Mutations in a minibinder designed against EutN

The target is EutN, a bacterial ethanolamine utilization protein that forms part of the shell of a metabolic microcompartment.

Target sequence: MQMARVIGEVVSTVKDAKLTGITLLVVQPITPAGADTGRTLVALDSVGAGVGEHVFFVRGKEASFPFYPAEPPADAAIIGIVDHWDLA

The starting minibinder has 91 residues: QLILSFNFKDALGYRVFASLRRVSGDDDDDEYRLTLRARRDDDDRPKFVYIMLFRDDDAERVVVLFDDDDGDAEFLLFLLLKFLDFFLDLL

The predicted pose of the binder on its target:
Amino acid sequence: MQMARVIGEVVSTVKDAKLTGITLLVVQPITPAGADTGRTLVALDSVGAGVGEHVFFVRGKEASFPFYPAEPPADAAIIGIVDHWDLA
Amino acid sequence: QLILSFNFKDALGYRVFASLRRVSGDDDDDEYRLTLRARRDDDDRPKFVYIMLFRDDDAERVVVLFDDDDGDAEFLLFLLLKFLDFFLDLL
Repeated sequence: MQMARVIGEVVSTVKDAKLTGITLLVVQPITPAGADTGRTLVALDSVGAGVGEHVFFVRGKEASFPFYPAEPPADAAIIGIVDHWDLA
Repeated sequence: QLILSFNFKDALGYRVFASLRRVSGDDDDDEYRLTLRARRDDDDRPKFVYIMLFRDDDAERVVVLFDDDDGDAEFLLFLLLKFLDFFLDLL
């Protein structure tokens, strides 16, 4: 699981039936200090996040878990919207 | 001593508070407490409270203080384990 900032939404013309009704967001992974870390990626949105929000996301096989009992083909999924955090 | 805390909304609509505290007084003894509380937006009482005590390499015990009939405990336990992985990567 990593933190990220939502930086965009994918406007897709792809007709994959398994992704129907699922929003795809572009995220920039960040550290808890707010620094960018690694490349941007596309994540499936399970939480209704918007551009400019901070999120948690998961990669790999566990990315389908927020959609249970559905199993969309997912490499990454947003699992939470972060309102605030405190780093000591 | 608080190290890191999060307030967030999860995929099931729970308001989640997750925090990591150092509970040891010794510099050589890195014992930590991970707490996850989950409540609904319109209820001040948490439905779930998970508390994990662990050292750097392993969890020593998990204390579950509340349960819910909705069957959401599996997803919230998944969140607890993802927070453990997240915090261990920071340590």

The site includes the target strand from Ile79 to Leu87, an adjacent surface formed by Met1, Met3, Pro32, Phe56 and Val58, and a helix carrying Glu62, Phe65 and Pro66. The binder's first strand pairs with the target strand through backbone hydrogen bonds, and its helix lies across the rest of the site. All structures and outcomes here come from modelling, so every statement about binding is a prediction and not a measurement. Each mutant is compared with its parent, the best design up to that point.

The first mutant is S5T/K82E. Binder Ser5 makes a backbone hydrogen bond to target Asp86, while binder Lys82 lies against target Met1 and Val58 and forms a salt bridge with Glu62. The pair is predicted to be neutral, and the parent stays. Thr5 keeps the strand pairing. Glu82 gives up the salt bridge but still reaches Met1 and Val58, and it adds a hydrogen bond to the Met1 backbone, which may offset the loss.

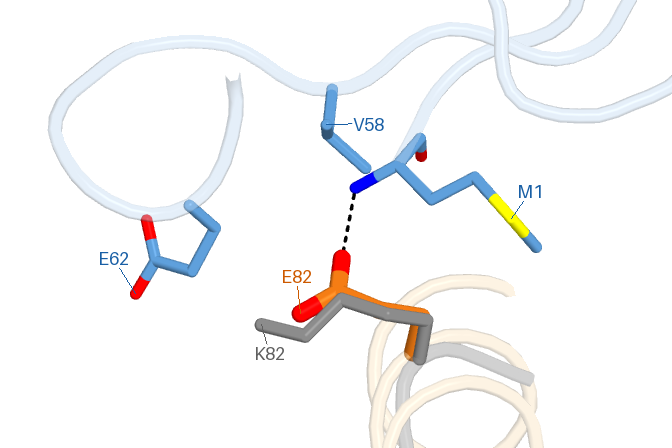
K82E beside target Met1, Val58 and Glu62, with the old side chain in gray, the new one in orange and target residues in blue. In every panel, a dashed line is a polar contact in that particular model; the description keeps to bonds found in a majority of the models.

L2W/D10K changes binder Leu2, which grazes target Ala88, and binder Asp10, which brushes target Val47, Ile79 and Gly80. The modelled interaction gets weaker, and both mutations are dropped. Trp2 finds no lasting partner, while Lys10 contacts Val47 and makes a backbone hydrogen bond to Ile81. The binder shifts, losing the links from its Ala11, Arg15 and Glu74 to target Ile79, Asp83 and Phe65, respectively. These losses probably outweigh the gains, though either mutation could be responsible.

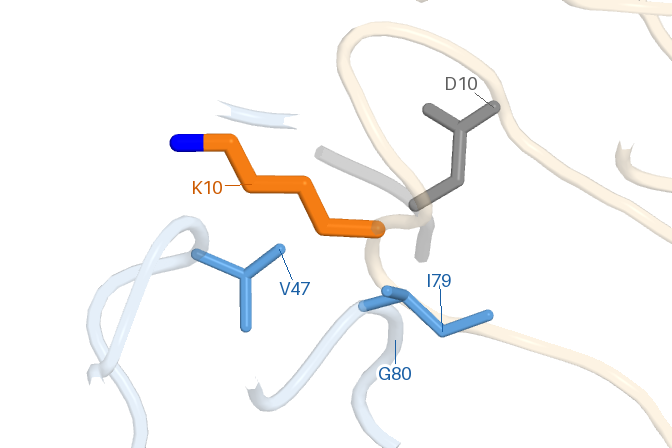
D10K with target Val47, Ile79 and Gly80.

I3F replaces binder Ile3, whose backbone bonds to target Ala88. The change is predicted to be tolerated, without displacing the parent. Phe3 makes the same bond and nothing more, as might be expected of a position that binds through its main chain.

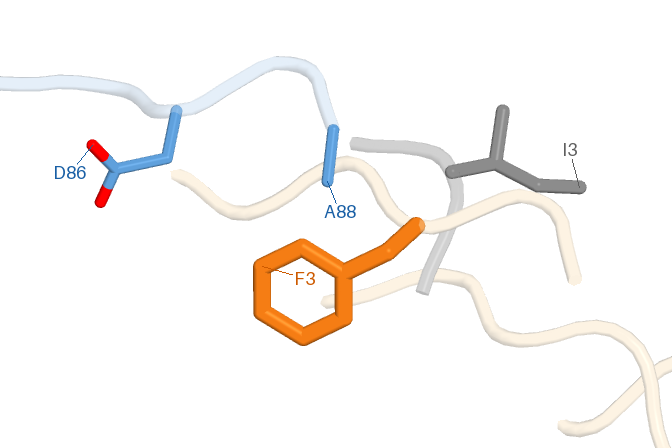
I3F near target Asp86 and Ala88.

I3L/F78Y varies the same strand position along with binder Phe78, which rests against target Glu62 and Phe65. The modelled interaction is essentially unchanged, so the parent is retained. Leu3 keeps the backbone bond, and Tyr78 adds a hydrogen bond to Glu62 while preserving the ring's contacts. However, binder Glu74, Phe75 and Leu79 lose touch with target Phe65, Pro66 and Ile79, respectively, which may cancel the gain.

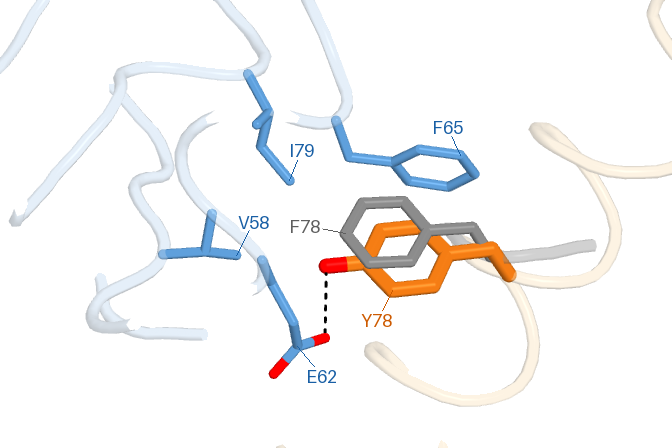
F78Y among target Val58, Glu62, Phe65 and Ile79.

F78W/F83M alters two aromatic residues of the binder helix: Phe78, against target Glu62 and Phe65, and Phe83, against target Met1 and Phe56. This mutant is predicted to stabilize the complex greatly and becomes the parent. Trp78 keeps the old partners, extends to Val58 and Ile79, and hydrogen bonds to Glu62. Met83 still contacts Met1 and Phe56, while binder Phe8 loses target Gly80 and binder Leu79 loses target Ile79. The indole's broad face and hydrogen-bond donor appear well suited to this mixed nonpolar and acidic patch, but the mutant alone cannot divide the credit between its two mutations.

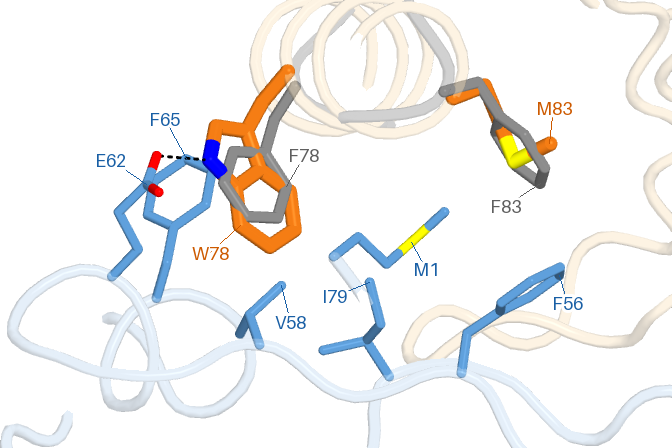
F78W/F83M with target Met1, Phe56, Val58, Glu62, Phe65 and Ile79.

K82N shortens the binder lysine that touches target Met1 and Val58 and pairs with Glu62. It is predicted to be deleterious and is not kept. Asn82 reaches only Met1. Since glutamate was tolerated here in an earlier background, alongside S5T, the likely problem is lost reach toward Val58, with nothing to replace the salt bridge, rather than charge alone.

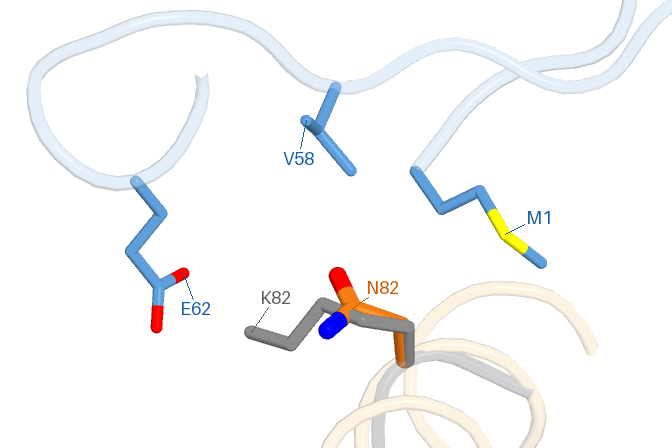
K82N next to target Met1, Val58 and Glu62.

S5V/L90Q changes binder Ser5, backbone-paired with target Asp86, and binder Leu90, which sits against target Pro32. The combination is expected to hurt, and the parent stands. Both contacts survive, so they do not explain the result. A polar glutamine may be a poorer neighbour for the proline ring, but an effect of Val5 cannot be excluded.

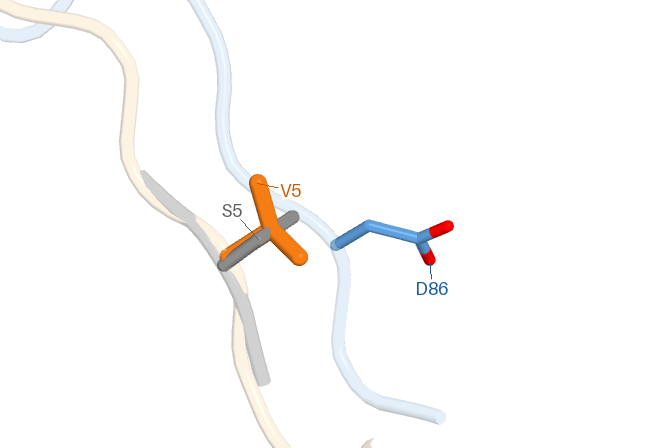
S5V beside target Asp86.

F8L replaces binder Phe8, a strand residue in contact with target Phe56 and Val82. It is predicted to be highly damaging and is discarded. Leu8 retains Phe56 but loses Val82 in this model. Leucine is also hydrophobic, so the size and flat shape of the ring are probably what suit this spot.

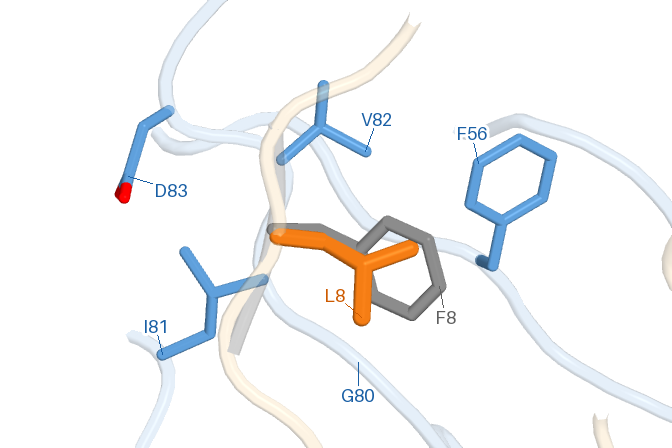
F8L with target Phe56, Gly80, Ile81, Val82 and Asp83.

I3L/K47R involves binder Ile3, backbone-bonded to target Ala88, and binder Lys47, which has no persistent contact with the target. The predicted effect is neutral, leaving the parent in place. Leu3 preserves the bond and Arg47 likewise finds no partner, so these conservative swaps seem to change little that the target encounters.

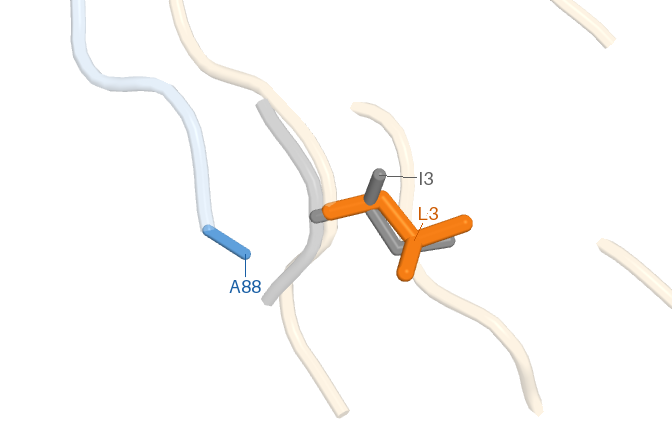
I3L next to target Ala88.

F86N puts a small amide in place of binder Phe86, whose ring lies among target Met1, Met3, Pro32 and Phe56. The modelled interaction gets much weaker, and the mutation is rejected. Asn86 only skims Met1 and Phe56. It probably leaves this hydrophobic hollow underfilled, while offering polar atoms to largely nonpolar surroundings.

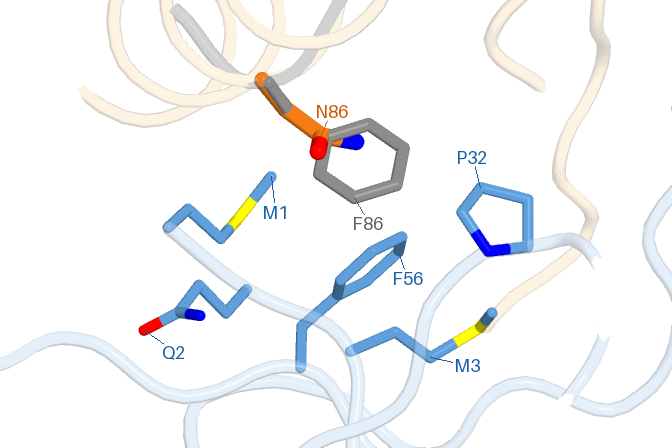
F86N among target Met1, Gln2, Met3, Pro32 and Phe56.

D10A/K82N trims binder Asp10, at the fringe of target Val47, Ile79 and Gly80, together with Lys82, the partner of target Met1, Val58 and Glu62. It is predicted to destabilize the complex severely, so neither mutation is adopted. Ala10 remains peripheral and Asn82 again reaches only Met1. Binder Leu4 gains target Pro32 and Trp78 gains Pro66, but binder Met83 loses Phe56 and Phe86 loses Pro32. The penalty exceeds that of K82N alone on the same parent, suggesting that D10A adds a cost that its own faint contacts do not explain.

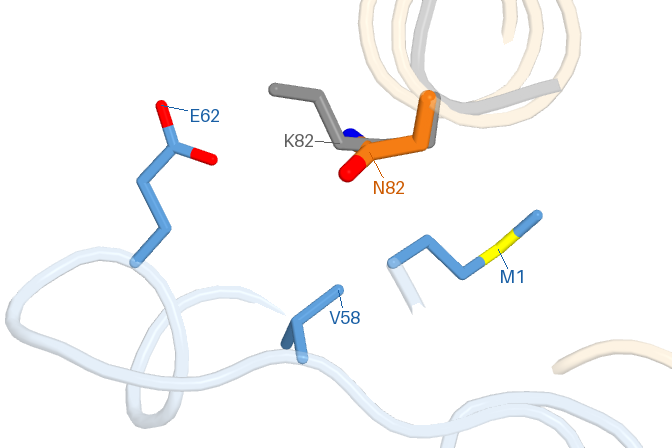
K82N with target Met1, Val58 and Glu62.

W78H swaps the ring of binder Trp78, which spans target Val58, Glu62, Phe65 and Ile79 and hydrogen bonds to Glu62. The change is predicted to be strongly deleterious, and tryptophan stays. His78 contacts only Phe65. Binder Lys82 also loses target Val58, although binder Leu4 picks up Pro32. Histidine can donate a hydrogen bond, but it is apparently too small to cover this patch as the larger rings do.

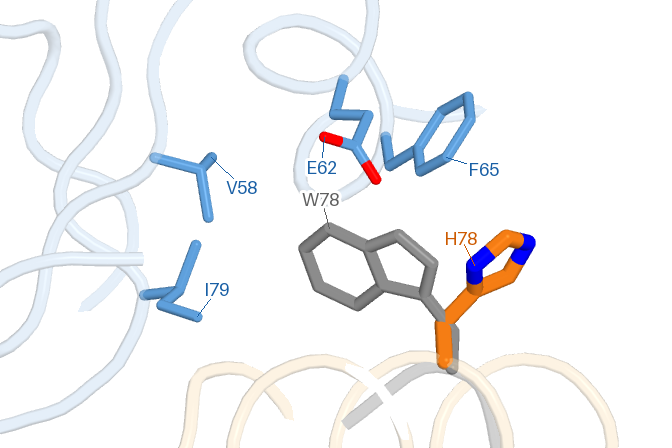
W78H with target Val58, Glu62, Phe65 and Ile79.

L90V shortens binder Leu90 where it meets target Pro32. It is predicted to be tolerated but brings no clear advantage, so the parent is unchanged. Val90 still touches Pro32, while binder Leu4 gains Pro32 and binder Phe86 gains target Gln2. A smaller nonpolar side chain seems sufficient at this end of the helix.

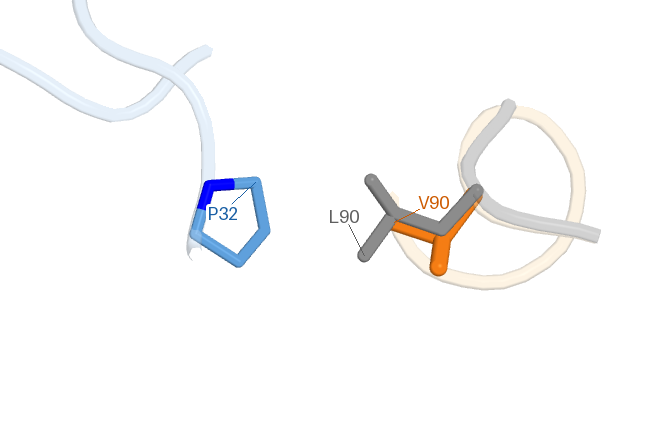
L90V beside target Pro32.

M83I introduces a branched side chain at binder Met83, which contacts target Met1 and Phe56. It is expected to hurt and is set aside. Ile83 keeps Met1 but no longer reaches Phe56. Nearby, binder Phe6 trades target Met3 for Met1, Pro32 passes from binder Phe86 to Leu4, and binder Asn7 gains a hydrogen bond to target His84. The shorter, stiffer isoleucine probably cannot follow the path that methionine takes.

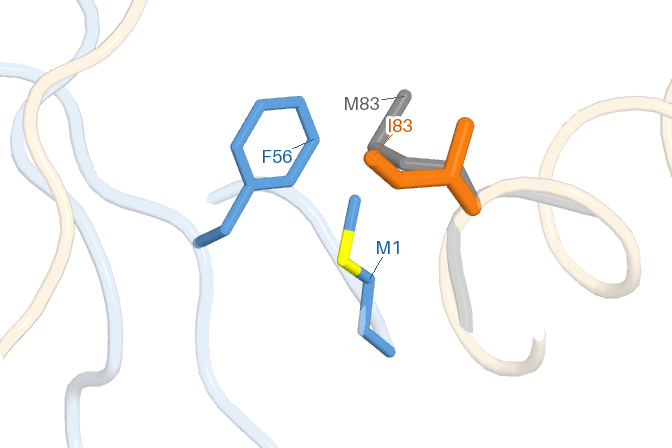
M83I against target Met1 and Phe56.

K9L/M83S changes binder Lys9, whose backbone bonds to target Ile81, and Met83, the neighbour of target Met1 and Phe56. The pair is predicted to be very damaging and is not carried forward. The model cannot place this mutant on the target reliably, so its contacts are unknown. Removing most of a hydrophobic side chain at position 83 is a plausible cause, but Leu9 may also contribute.

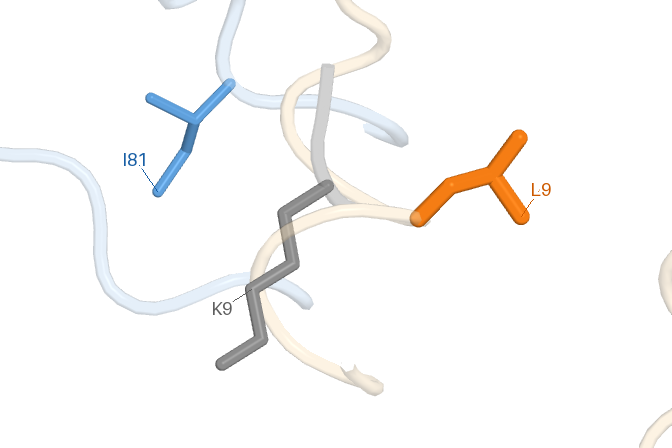
K9L near target Ile81, with the mutant laid onto the parent's pose.

L4M replaces binder Leu4, which in the parent leans against target Leu87. The mutation is predicted to be beneficial, and this mutant becomes the parent. Met4 contacts the same leucine, and the differences appear elsewhere: binder Phe6 trades target Met3 for Pro32, binder Phe86 loses Pro32, and binder Asn7 now rests against target His84. A flexible methionine may let the strand settle more comfortably, though the contacts give no clear explanation.

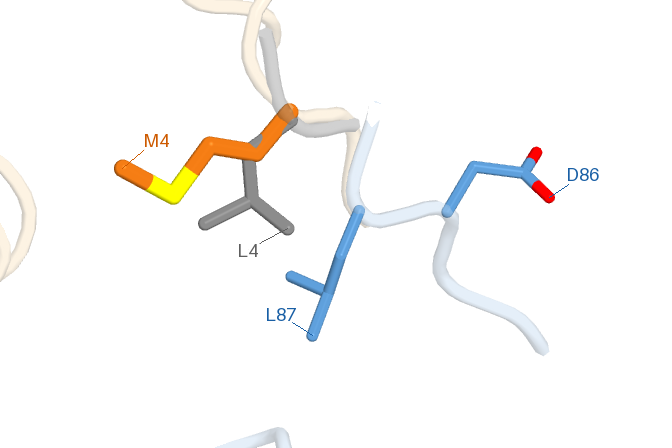
L4M with target Asp86 and Leu87.

F8L/R15Y alters binder Phe8, against target Phe56 and Val82, and binder Arg15, which forms a salt bridge with target Asp83. The modelled interaction gets far weaker, and the parent is kept. Tyr15 has no stable partner, and target Pro32 passes from binder Phe6 back to Phe86. Leu8 touches both Phe56 and Val82 this time, so the earlier F8L penalty may reflect how fully the space is filled more than any single contact. Because F8L was already very costly alone, the value of the salt bridge remains uncertain.

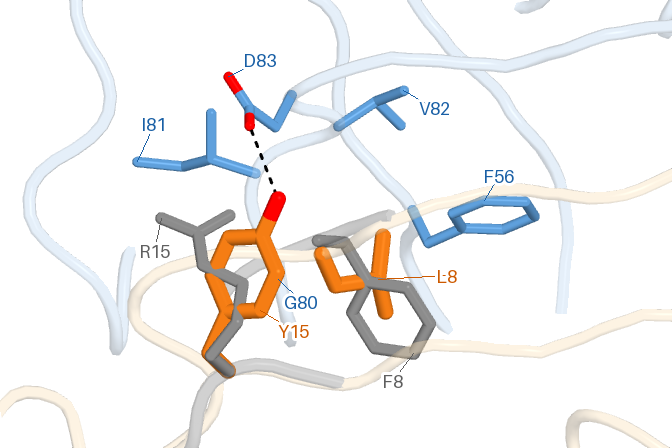
F8L/R15Y, with target Phe56, Gly80, Ile81, Val82 and Asp83 drawn.

M83F restores the starting residue at binder position 83, where methionine meets target Met1 and Phe56. It is predicted to destabilize the complex, so Met83 remains. Phe83 has the same partners, and binder Phe8 regains target Gly80, so no missing contact accounts for the decline. Methionine probably adapts to the space better than a rigid ring. This reversal isolates a preference for Met83 in the presence of Trp78 and Met4, and suggests that F83M contributed to the earlier gain.

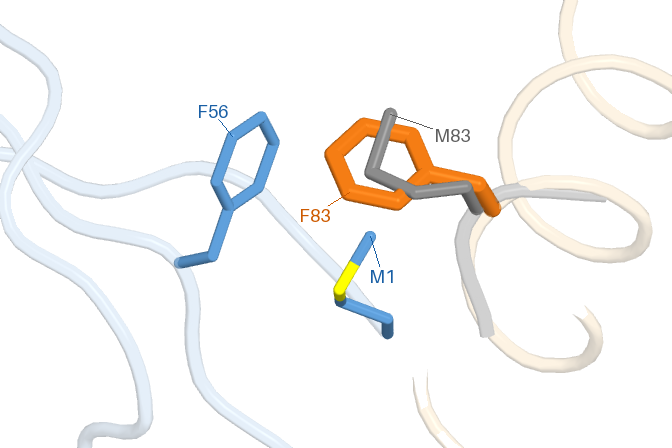
M83F beside target Met1 and Phe56.

K9R exchanges one basic residue for another at binder Lys9, backbone-paired with target Ile81. The modelled interaction stays about the same, and so does the choice of parent. Arg9 keeps the backbone bond, which either side chain can presumably support.

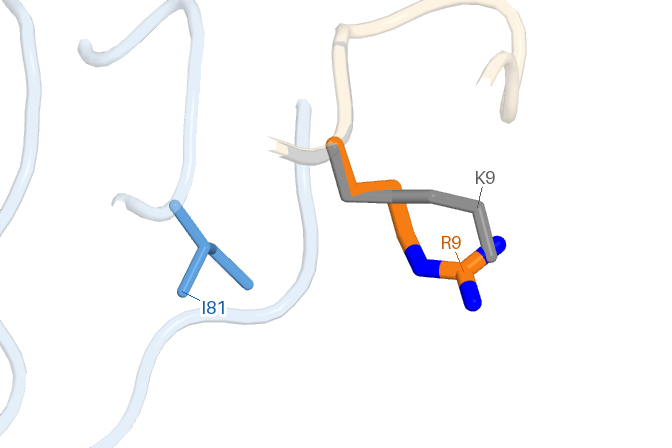
K9R next to target Ile81.

The best design overall carries L4M/F78W/F83M. It is predicted to bind much more strongly than the starting design, and its interface is modelled with confidence.

Final sequence: QLIMSFNFKDALGYRVFASLRRVSGDDDDDEYRLTLRARRDDDDRPKFVYIMLFRDDDAERVVVLFDDDDGDAEFLLWLLLKMLDFFLDLL

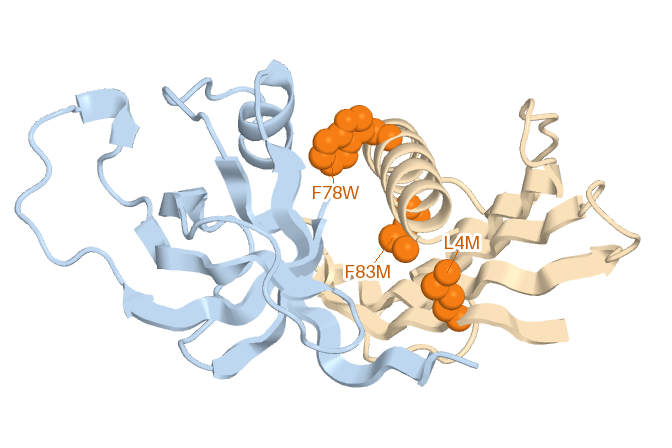
The whole final complex, with the target in pale blue, the binder in pale orange and the side chains that differ from the start as orange spheres.

Against EutN, the predictions favor a paired strand backed by well-fitted hydrophobic side chains. Binder positions 3, 5, 7, 9 and 11 supply backbone hydrogen bonds along the target from Ala88 to Ile79, and positions 3, 5 and 9 accept some variation. Between them, methionine is preferred to leucine at 4, against target Leu87, and phenylalanine to leucine at 8, against Phe56 and Val82. Binder Phe6 and the salt bridge from Arg15 to target Asp83 persist, though neither is tested alone.

On the binder helix, the predictions favor a large aromatic at 78, with tryptophan covering target Val58, Phe65 and Ile79 and bonding to Glu62. They also favor a long side chain such as lysine at 82, flexible methionine at 83 against Met1 and Phe56, and phenylalanine at 86 in the hollow formed by Met1, Met3 and Phe56. Leucine or valine serves at 90, beside Pro32. The changes to avoid are smaller or more polar residues at 8, 78 and 86, asparagine at 82, and isoleucine or phenylalanine in place of Met83. Replacing binder Asp10 also calls for caution, since both double mutants that do so are predicted to bind less well.